The surface that this binder covered was a patch of β-strands, with neighbouring loops and helices, on the ArnR1-like winged helix-turn-helix domain-containing protein from Candidatus Thorarchaeota.

Target sequence: MDFILQPSVWGILMELKWGDRFERDLIEKIPQEGIAFDEIRDRLLELGLVYRFRGGQNSPYLCLTDKGQLLMDRLIQAQDILDSDDSI

The binder was a nanobody (VHH) of 118 residues, with the variable loops CDR1, CDR2 and CDR3.

Starting sequence: QVQLQESGGGLVQAGGSLRLSCAASGYTVSDLINGWYRQAPGKEREFVAAIPDEHKTSYADSVKGRFTISRDNAKNTVYLQMNSLKPEDTAVYYCAAQPRWSLDIEYWGQGTQVTVSS

Folding the sequences together gives this model.
């Protein structure tokens, strides 16, 4: 659980929530310092949260799995609750 | 034993159409990412199309709009519909399957020749 909440990992998952991305574009969005993209990707693959395939430029894409989509839906809902001014 | 068997290749005139089939055995096509690659003589094998799931497809830019990948889960078969064929499409076409966690192709078919004449 600690892994998912790290800023670079969370940033990648947020990008993928809104659409499939080339890995090269995701690399550009993470901090230079911290966990390397390849390690993040491999851990997300191991957790079953993402999958890889070749895109239209013969370059690797990442996509959320159904598990990854569900996880992000729940975490975004939790964040919306925290940010909400609403009350019963 | 996993086996991929291509069929449907042949000789066709430029502007013509062919449909390639890939019958899979030893695994369920919905469990892996299925795709097509091709290799012309003296060139490297290149990506043509992939179908990661039934709602997503991807294509090499050179074939986009002309080729369509699909699969039939009931027949455990993957297809490549090739329209508006050009001489540049001449190659051996390979069916391929990869795990979802890797770009490395785990299983290859034997290949089927497609020849497009002017």
């Amino acid at each position: 659980m600690d892994f998912i909440l790290q800023p670079s990992v969370w940033g990648i998952l947020m990008e993928l929530k809104w659409g499939d991305r080339f890995e090269r574009d995701l690399i550009e969005k993470i901090p230079q310092e911290g966990i390397a993209f390849d390690e993040i990707r491999d851990r997300l693959l191991e957790l079953g949260l993402v999958y890889r395939f070749r895109g239209g430029q013969n370059s690797p894409y990442l996509c959320l799995t159904d598990k990854g989509q569900l996880l992000m839906d729940r975490l975004i809902q939790a964040q919306d609750i925290l940010d909400s001014d609403d009350s019963i | 034993q996993v086996q991929l068997q291509e069929s449907g290749g042949g000789l066709v005139q430029a502007g013509g159409s062919l449909r390639l089939s890939c019958a899979a055995s030893g695994y369920t096509v919905s469990d892996l990412i299925n795709g097509w690659y091709r290799q012309a003589p003296g060139k490297e094998r290149e990506f043509v199309a992939a179908i990661p799931d039934e709602h997503k497809t991807s294509y090499a830019d050179s074939v986009k709009g002309r080729f369509t990948i699909s699969r039939d889960n009931a027949k455990n078969t993957v297809y490549l519909q090739m329209n508006s064929l050009k001489p540049e499409d001449t190659a051996v076409y390979y069916c391929a399957a990869q795990p979802r966690w890797s770009l490395d192709i785990e299983y290859w078919g034997q290949g089927t020749q497609v020849t497009v004449s002017s």

Every structure and binding outcome here was computed, and none was measured. Residues are numbered sequentially along each chain, not by an antibody scheme. Each trial made one or more swaps in the working design, meaning the best design up to that point. At first this was the starting sequence, which could not be placed on the target with confidence.

## Trial 1: R100Y+W101Y

Versus the working design, R100Y+W101Y was predicted to bind about equally well. With tyrosines at these adjacent CDR3 positions, the binder still had no reliable placement, so there were no contacts to compare. Neither swap was kept.

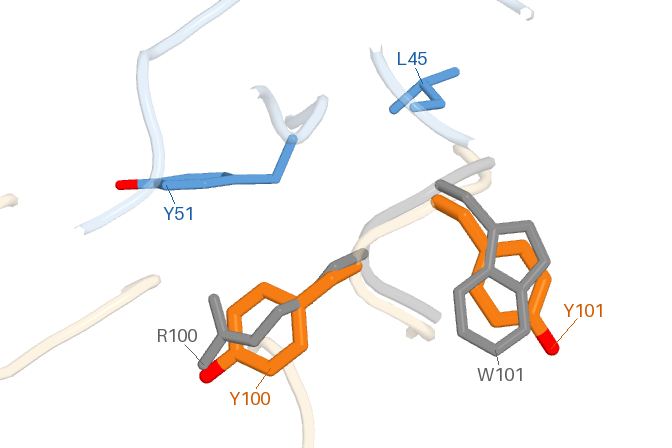
R100Y+W101Y with target Leu45 and Tyr51, showing old side chains in gray, new ones in orange and target residues in blue. Dashes in these pictures mark polar contacts in a single prediction; the description keeps to bonds found in a majority of the models.

## Trial 2: P52L+W101R

Bearing P52L+W101R, the binder was predicted to bind the target more strongly. A credible complex appeared, in which Leu52 of CDR2 lay against target Tyr51, Phe53 and Tyr61. In CDR3, Arg101 rested on target Glu46 and hydrogen-bonded to its backbone. Leucine suits an aromatic patch, and arginine can reach exposed carbonyls, so either swap may have helped. Both entered the working design.

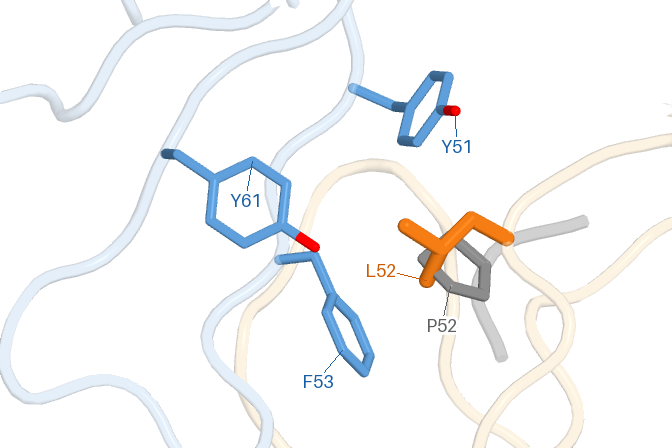
P52L with target Tyr51, Phe53 and Tyr61.

## Trial 3: S102V

When it came to S102V, predicted binding got worse. Neither serine nor valine at this CDR3 position touched the target consistently. Elsewhere, binder Arg100 lost its main-chain pairing with target Arg52, binder Asp53 approached the likewise negative target Asp66, and binder Ser58 met target Phe53. The β-branched valine may have disturbed the loop's shape. Serine stayed.

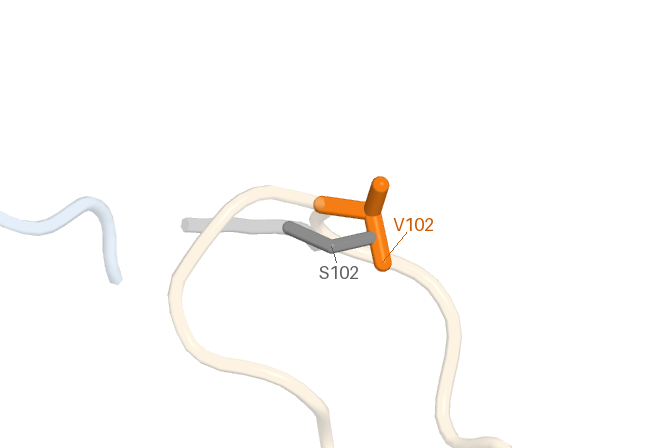
S102V, with no target residue near enough to draw.

## Trial 4: V29I+E54G+P99D

The binder carrying V29I+E54G+P99D far outperformed the working design in predicted binding. The backbone of Gly54 in CDR2 hydrogen-bonded to target Asp66, where glutamate had made no lasting contact. Position 29 in CDR1 remained out of contact, and Asp99 in CDR3 only grazed target Arg52.

Binder Asp53 now bonded to target Tyr51 through its backbone instead of its side chain, and also to the backbone of target Asp66, despite their like charges. Binder Lys56 and Arg101 stopped resting on target Asp20 and Glu46, respectively. Glycine's flexibility and lack of charge may have let CDR2 settle closer, but no swap was tested alone. All three were carried forward.

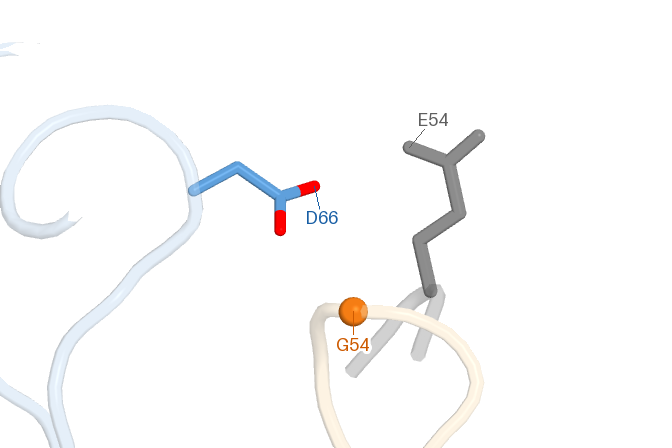
E54G with target Asp66, the old binder laid onto the new pose.

## Trial 5: D53S+R101K

As for D53S+R101K, the binder ended up binding far worse in the prediction. Ser53 merely brushed target Tyr51 and Asp66, without aspartate's hydrogen bonds. Lys101 still touched target Leu45 but lacked the backbone bond to target Arg52. Hydrogen bonds from binder Gly54 and Gln98 went too. Both loops lost contacts, so the blame could not be assigned, and the pair was dropped.

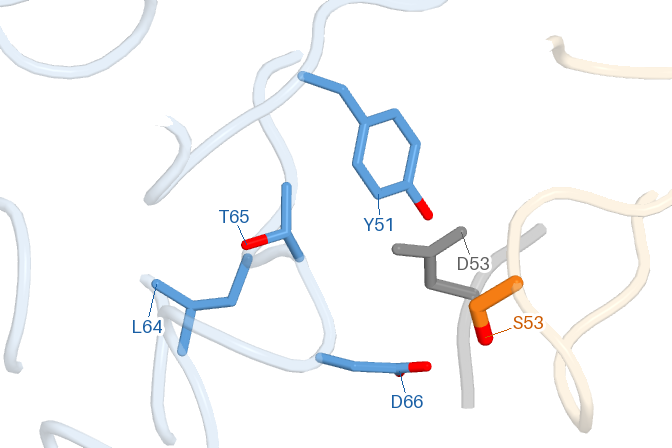
D53S with target Tyr51, Leu64, Thr65 and Asp66.

## Trial 6: D53W+L103E

Carrying D53W+L103E, the binder was greatly impaired in predicted binding relative to the working design. It no longer had a dependable placement. Leu103 in CDR3 had nestled among target Arg52, Phe53, Arg54 and Pro60. Glutamate may have been costly to bury there, even beside arginines, or tryptophan too bulky for the site of binder Asp53. Neither was kept.

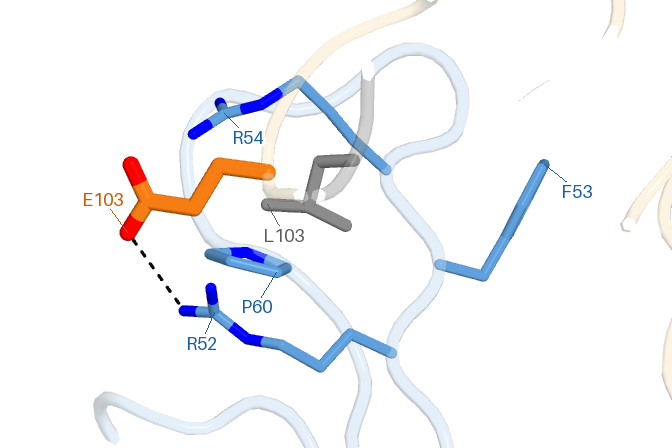
L103E with target Arg52, Phe53, Arg54 and Pro60.

## Trial 7: L52I+G54K+L103F

Versus the working design, L52I+G54K+L103F was predicted to bind far worse. The complex became too uncertain to read. Previously, binder Leu52 had touched target Tyr51 and Phe53, Gly54 had bonded to target Asp66, and Leu103 had sat beside target Pro60. Altered branching, lost backbone freedom or a larger ring could each have spoiled the fit. All were discarded.

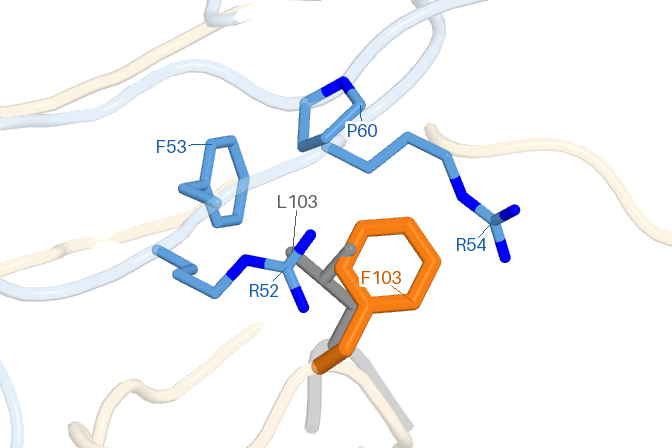
L103F with target Arg52, Phe53, Arg54 and Pro60.

## Trial 8: D53Y+Q98M

Bearing D53Y+Q98M, the binder was expected to bind much less strongly. Tyr53 leaned on target Tyr51 but made none of aspartate's hydrogen bonds. In CDR3, Met98 preserved contact with target Phe53 but, lacking glutamine's amide, lost the bonds to the backbone of target Arg52 and Arg54. Nonpolar contact apparently could not replace the polar links, and the working design stood.

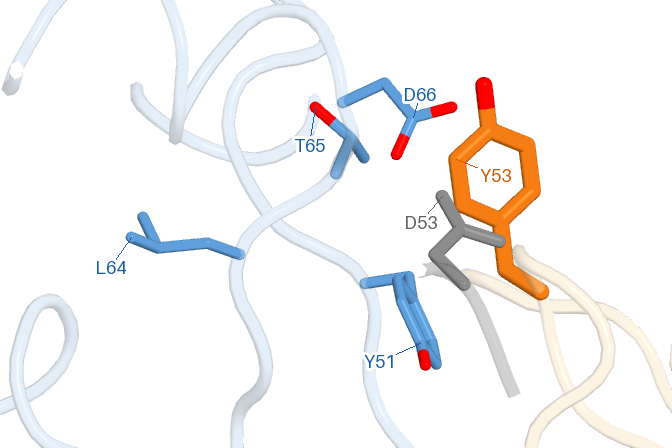
D53Y with target Tyr51, Leu64, Thr65 and Asp66.

## Trial 9: S102V

When it came to S102V in this newer working design, computed binding got far worse. Position 102 again made no persistent contact. However, binder Ile33 left target Tyr51, while binder Asp53 lost its backbone bond to that tyrosine and traded packing against target Asp66 for Thr65. The harm therefore seemed indirect, and serine was retained.

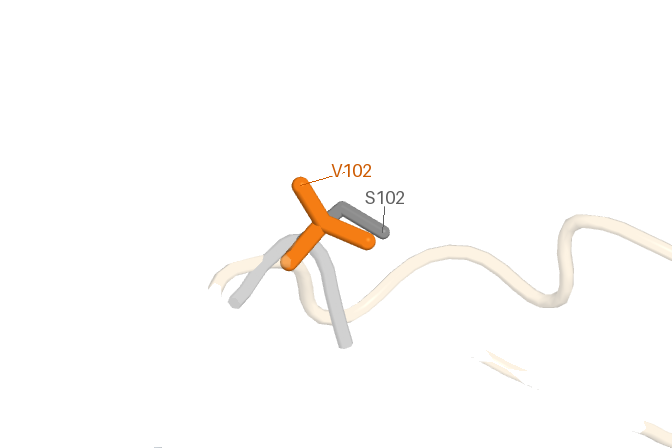
S102V, with no target residue in drawing range.

## Trial 10: H55G

The binder carrying H55G outperformed the working design in predicted binding. Neither histidine nor glycine at this CDR2 position engaged the target steadily, and binder Gln98 actually lost contacts with target Arg52 and Phe53. The contacts did not explain the gain, although glycine may have eased the loop's turn. H55G joined the working design.

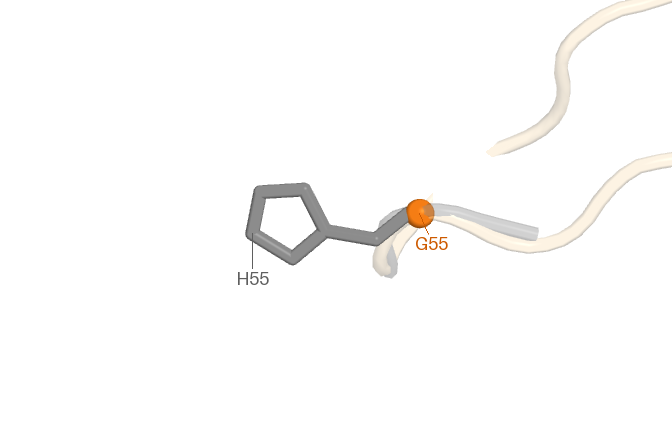
H55G, with no target residue close enough to show.

## Trial 11: D53S+R100Y

As for D53S+R100Y, the modelled binder ended up binding far worse. Tyr100 preserved arginine's contact with target Tyr51 and its main-chain pairing with target Arg52. Ser53 still touched that tyrosine but lost its backbone bond to it. Binder Arg101 also lost its bond to target Arg52, and Gln98 switched its bond from target Arg54 to Arg52. Either swap could have been responsible, and both were dropped.

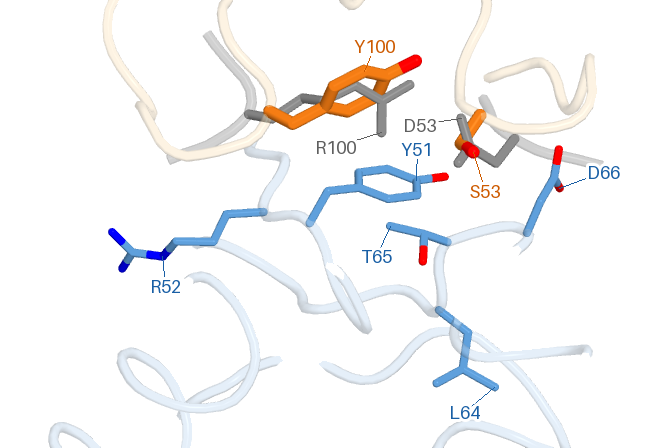
D53S+R100Y with target Tyr51, Arg52, Leu64, Thr65 and Asp66.

## Trial 12: S102V

Carrying S102V, now alongside Gly55, the binder was severely impaired in predicted binding. Valine gained a faint touch on target Arg52, but binder Gln98 and Arg101 lost their hydrogen bonds to target Arg54 and Arg52, respectively, and binder Ser58 left target Phe53. Once more, a residue with little contact of its own seemed to govern how others sat. Serine remained.

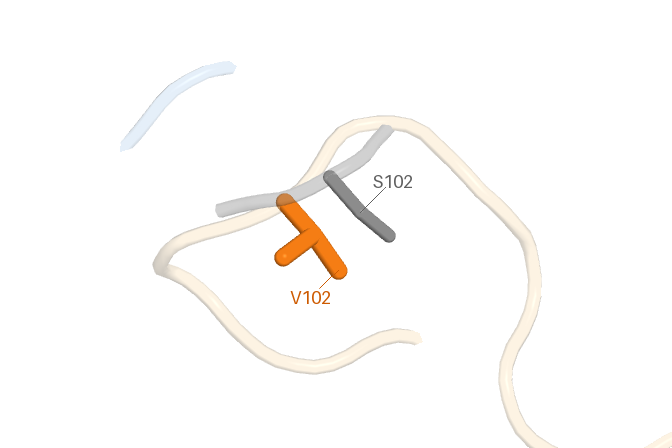
S102V, drawn without target residues because none lay close enough.

## Trial 13: L52F+R100Y+R101D

Versus the working design, L52F+R100Y+R101D was predicted to bind far worse. The binder shifted on the target. Phe52 reached target Tyr51 and Cys63 as well as Phe53, but binder Ile33 lost both aromatic partners. Tyr100 lacked the main-chain pairing with target Arg52, and Asp101 gave up arginine's hold on target Leu45 and Arg52. New contacts apparently did not offset these losses, and the swaps were set aside.

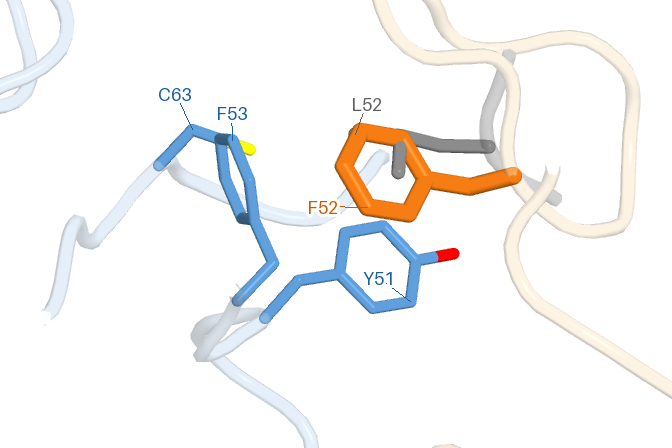
L52F with target Tyr51, Phe53 and Cys63, the old binder laid onto the new pose.

## Trial 14: D53E+R100E+R101L

Bearing D53E+R100E+R101L, the binder was expected to bind far less strongly. No trustworthy arrangement emerged. The original residues had all made backbone hydrogen bonds to target Tyr51 or Arg52. A longer acid near target Asp66, or the removal of both arginines, may have undermined that arrangement. None was kept.

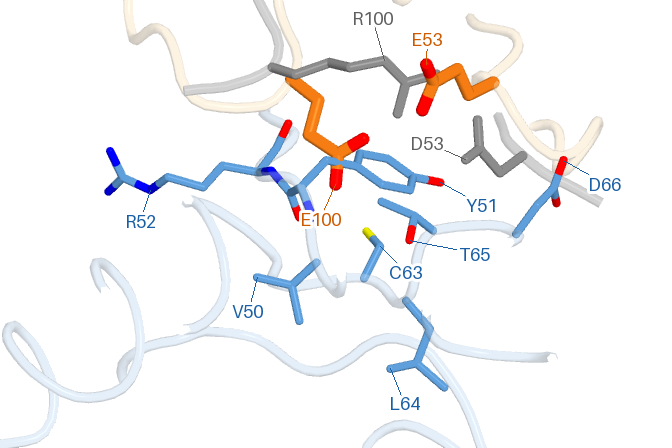
D53E+R100E, laid onto the earlier design's pose, with target residues including Tyr51, Arg52 and Asp66.

## Trial 15: L103A

When it came to L103A, predicted binding stayed about where it was. Alanine lost target Pro60 but still touched Arg52, Phe53 and Arg54. New backbone hydrogen bonds, from Ala103 to target Arg54 and from binder Ser102 to target Arg52, may have compensated. Leucine's full bulk thus seemed dispensable, though it stayed in the working design.

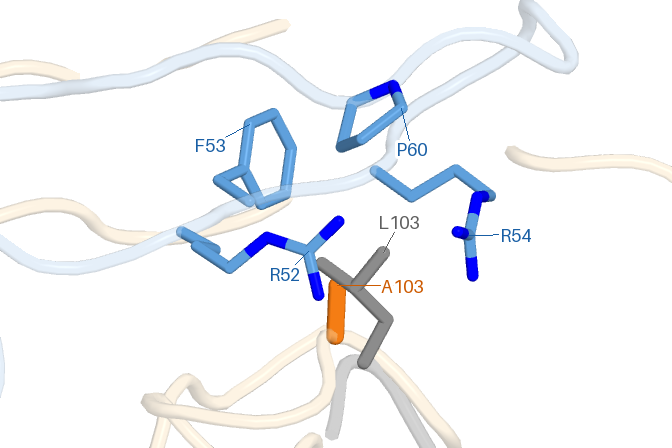
L103A with target Arg52, Phe53, Arg54 and Pro60.

## Trial 16: D104E

The binder carrying D104E roughly matched the working design in computed binding. Neither acid at this CDR3 position had a stable partner on the target, and the swap preserved the charge while adding only a methylene group. Asp104 was retained.

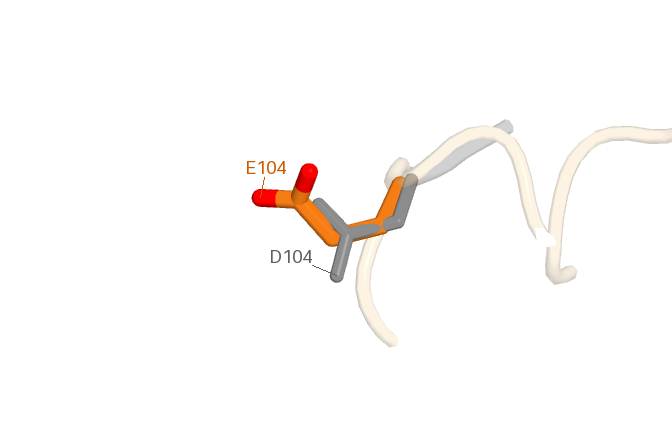
D104E, with no target residue near enough to appear.

## Trial 17: R100H

As for R100H, the binder ended up with far worse predicted binding. Arg100 had lain against target Tyr51 while pairing its backbone with target Arg52, and histidine alone left the whole placement uncertain. Tyrosine had preserved both contacts in trial 11, so they did not require a positive charge. Perhaps the smaller histidine covered the target's ring too poorly. Arginine stayed.

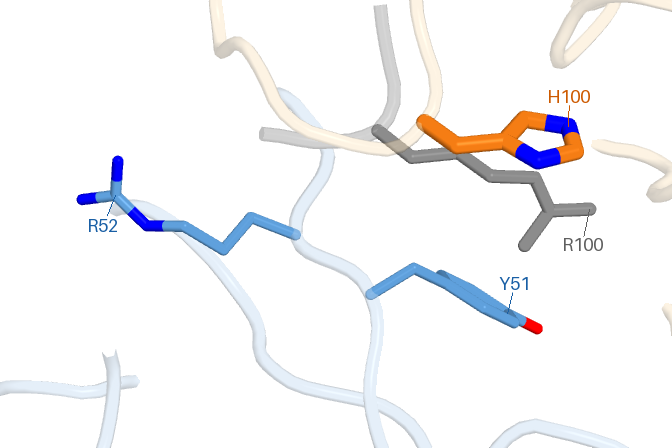
R100H with target Tyr51 and Arg52.

## Trial 18: I33Y+D53F+Q98W

Carrying I33Y+D53F+Q98W, the binder was greatly impaired in modelled binding. It could not be positioned reliably. Ile33 in CDR1 had fitted against target Tyr51 and Phe53, while binder Asp53 and Gln98 had supplied hydrogen bonds. The large aromatic replacements may have crowded the interface, and none was adopted.

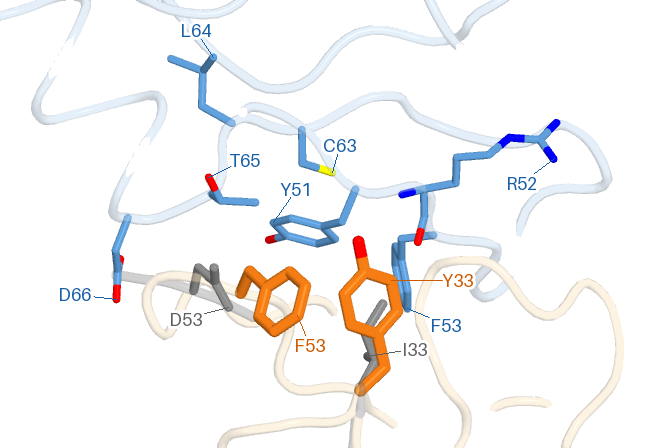
I33Y+D53F, laid onto the earlier design's pose, with target residues including Tyr51, Phe53 and Asp66.

## What the predictions favored

The best design came from trial 10. It carried V29I+P52L+E54G+H55G+P99D+W101R, had a confidently modelled interface, and was predicted to bind far better than the start.

Final sequence: QVQLQESGGGLVQAGGSLRLSCAASGYTISDLINGWYRQAPGKEREFVAAILDGGKTSYADSVKGRFTISRDNAKNTVYLQMNSLKPEDTAVYYCAAQDRRSLDIEYWGQGTQVTVSS

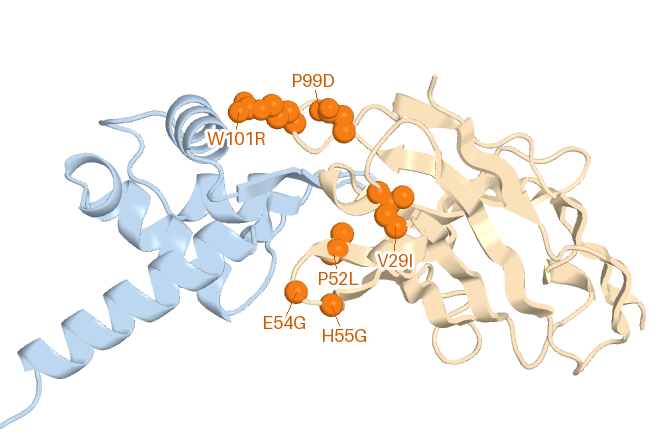
The final complex, with the target pale blue, the binder pale orange and side chains that differ from the start as orange spheres.

The predictions favored a binder that covered target Tyr51 and Phe53, largely with modest nonpolar side chains. Binder Ile33 touched both rings, while Ala50, Leu52, Ser58 and framework Phe47 gathered around target Phe53. Binder Lys56 added a salt bridge to target Asp20.

They also favored hydrogen bonds along the target's stretch from Tyr51 to Arg54, made by the amide of binder Gln98 and the backbones of Asp53, Arg100 and Arg101. The long arginines also lay against target Tyr51 and Leu45, respectively. Binder position 103 accepted leucine or alanine. In CDR2, glycine was favored at 55 and possibly at 54, although the Gly54 hydrogen bond was not among the final contacts.

The clearest swaps to avoid were S102V and R100H, each of which lowered predicted binding alone. Every variant that replaced binder Asp53 or Arg101, or put an aromatic ring at 33, 52, 98 or 103, also fared far worse, though always with other swaps present. Overall, the predictions favored compact side chains around the target's aromatic patch and loops that kept their backbone hydrogen bonds.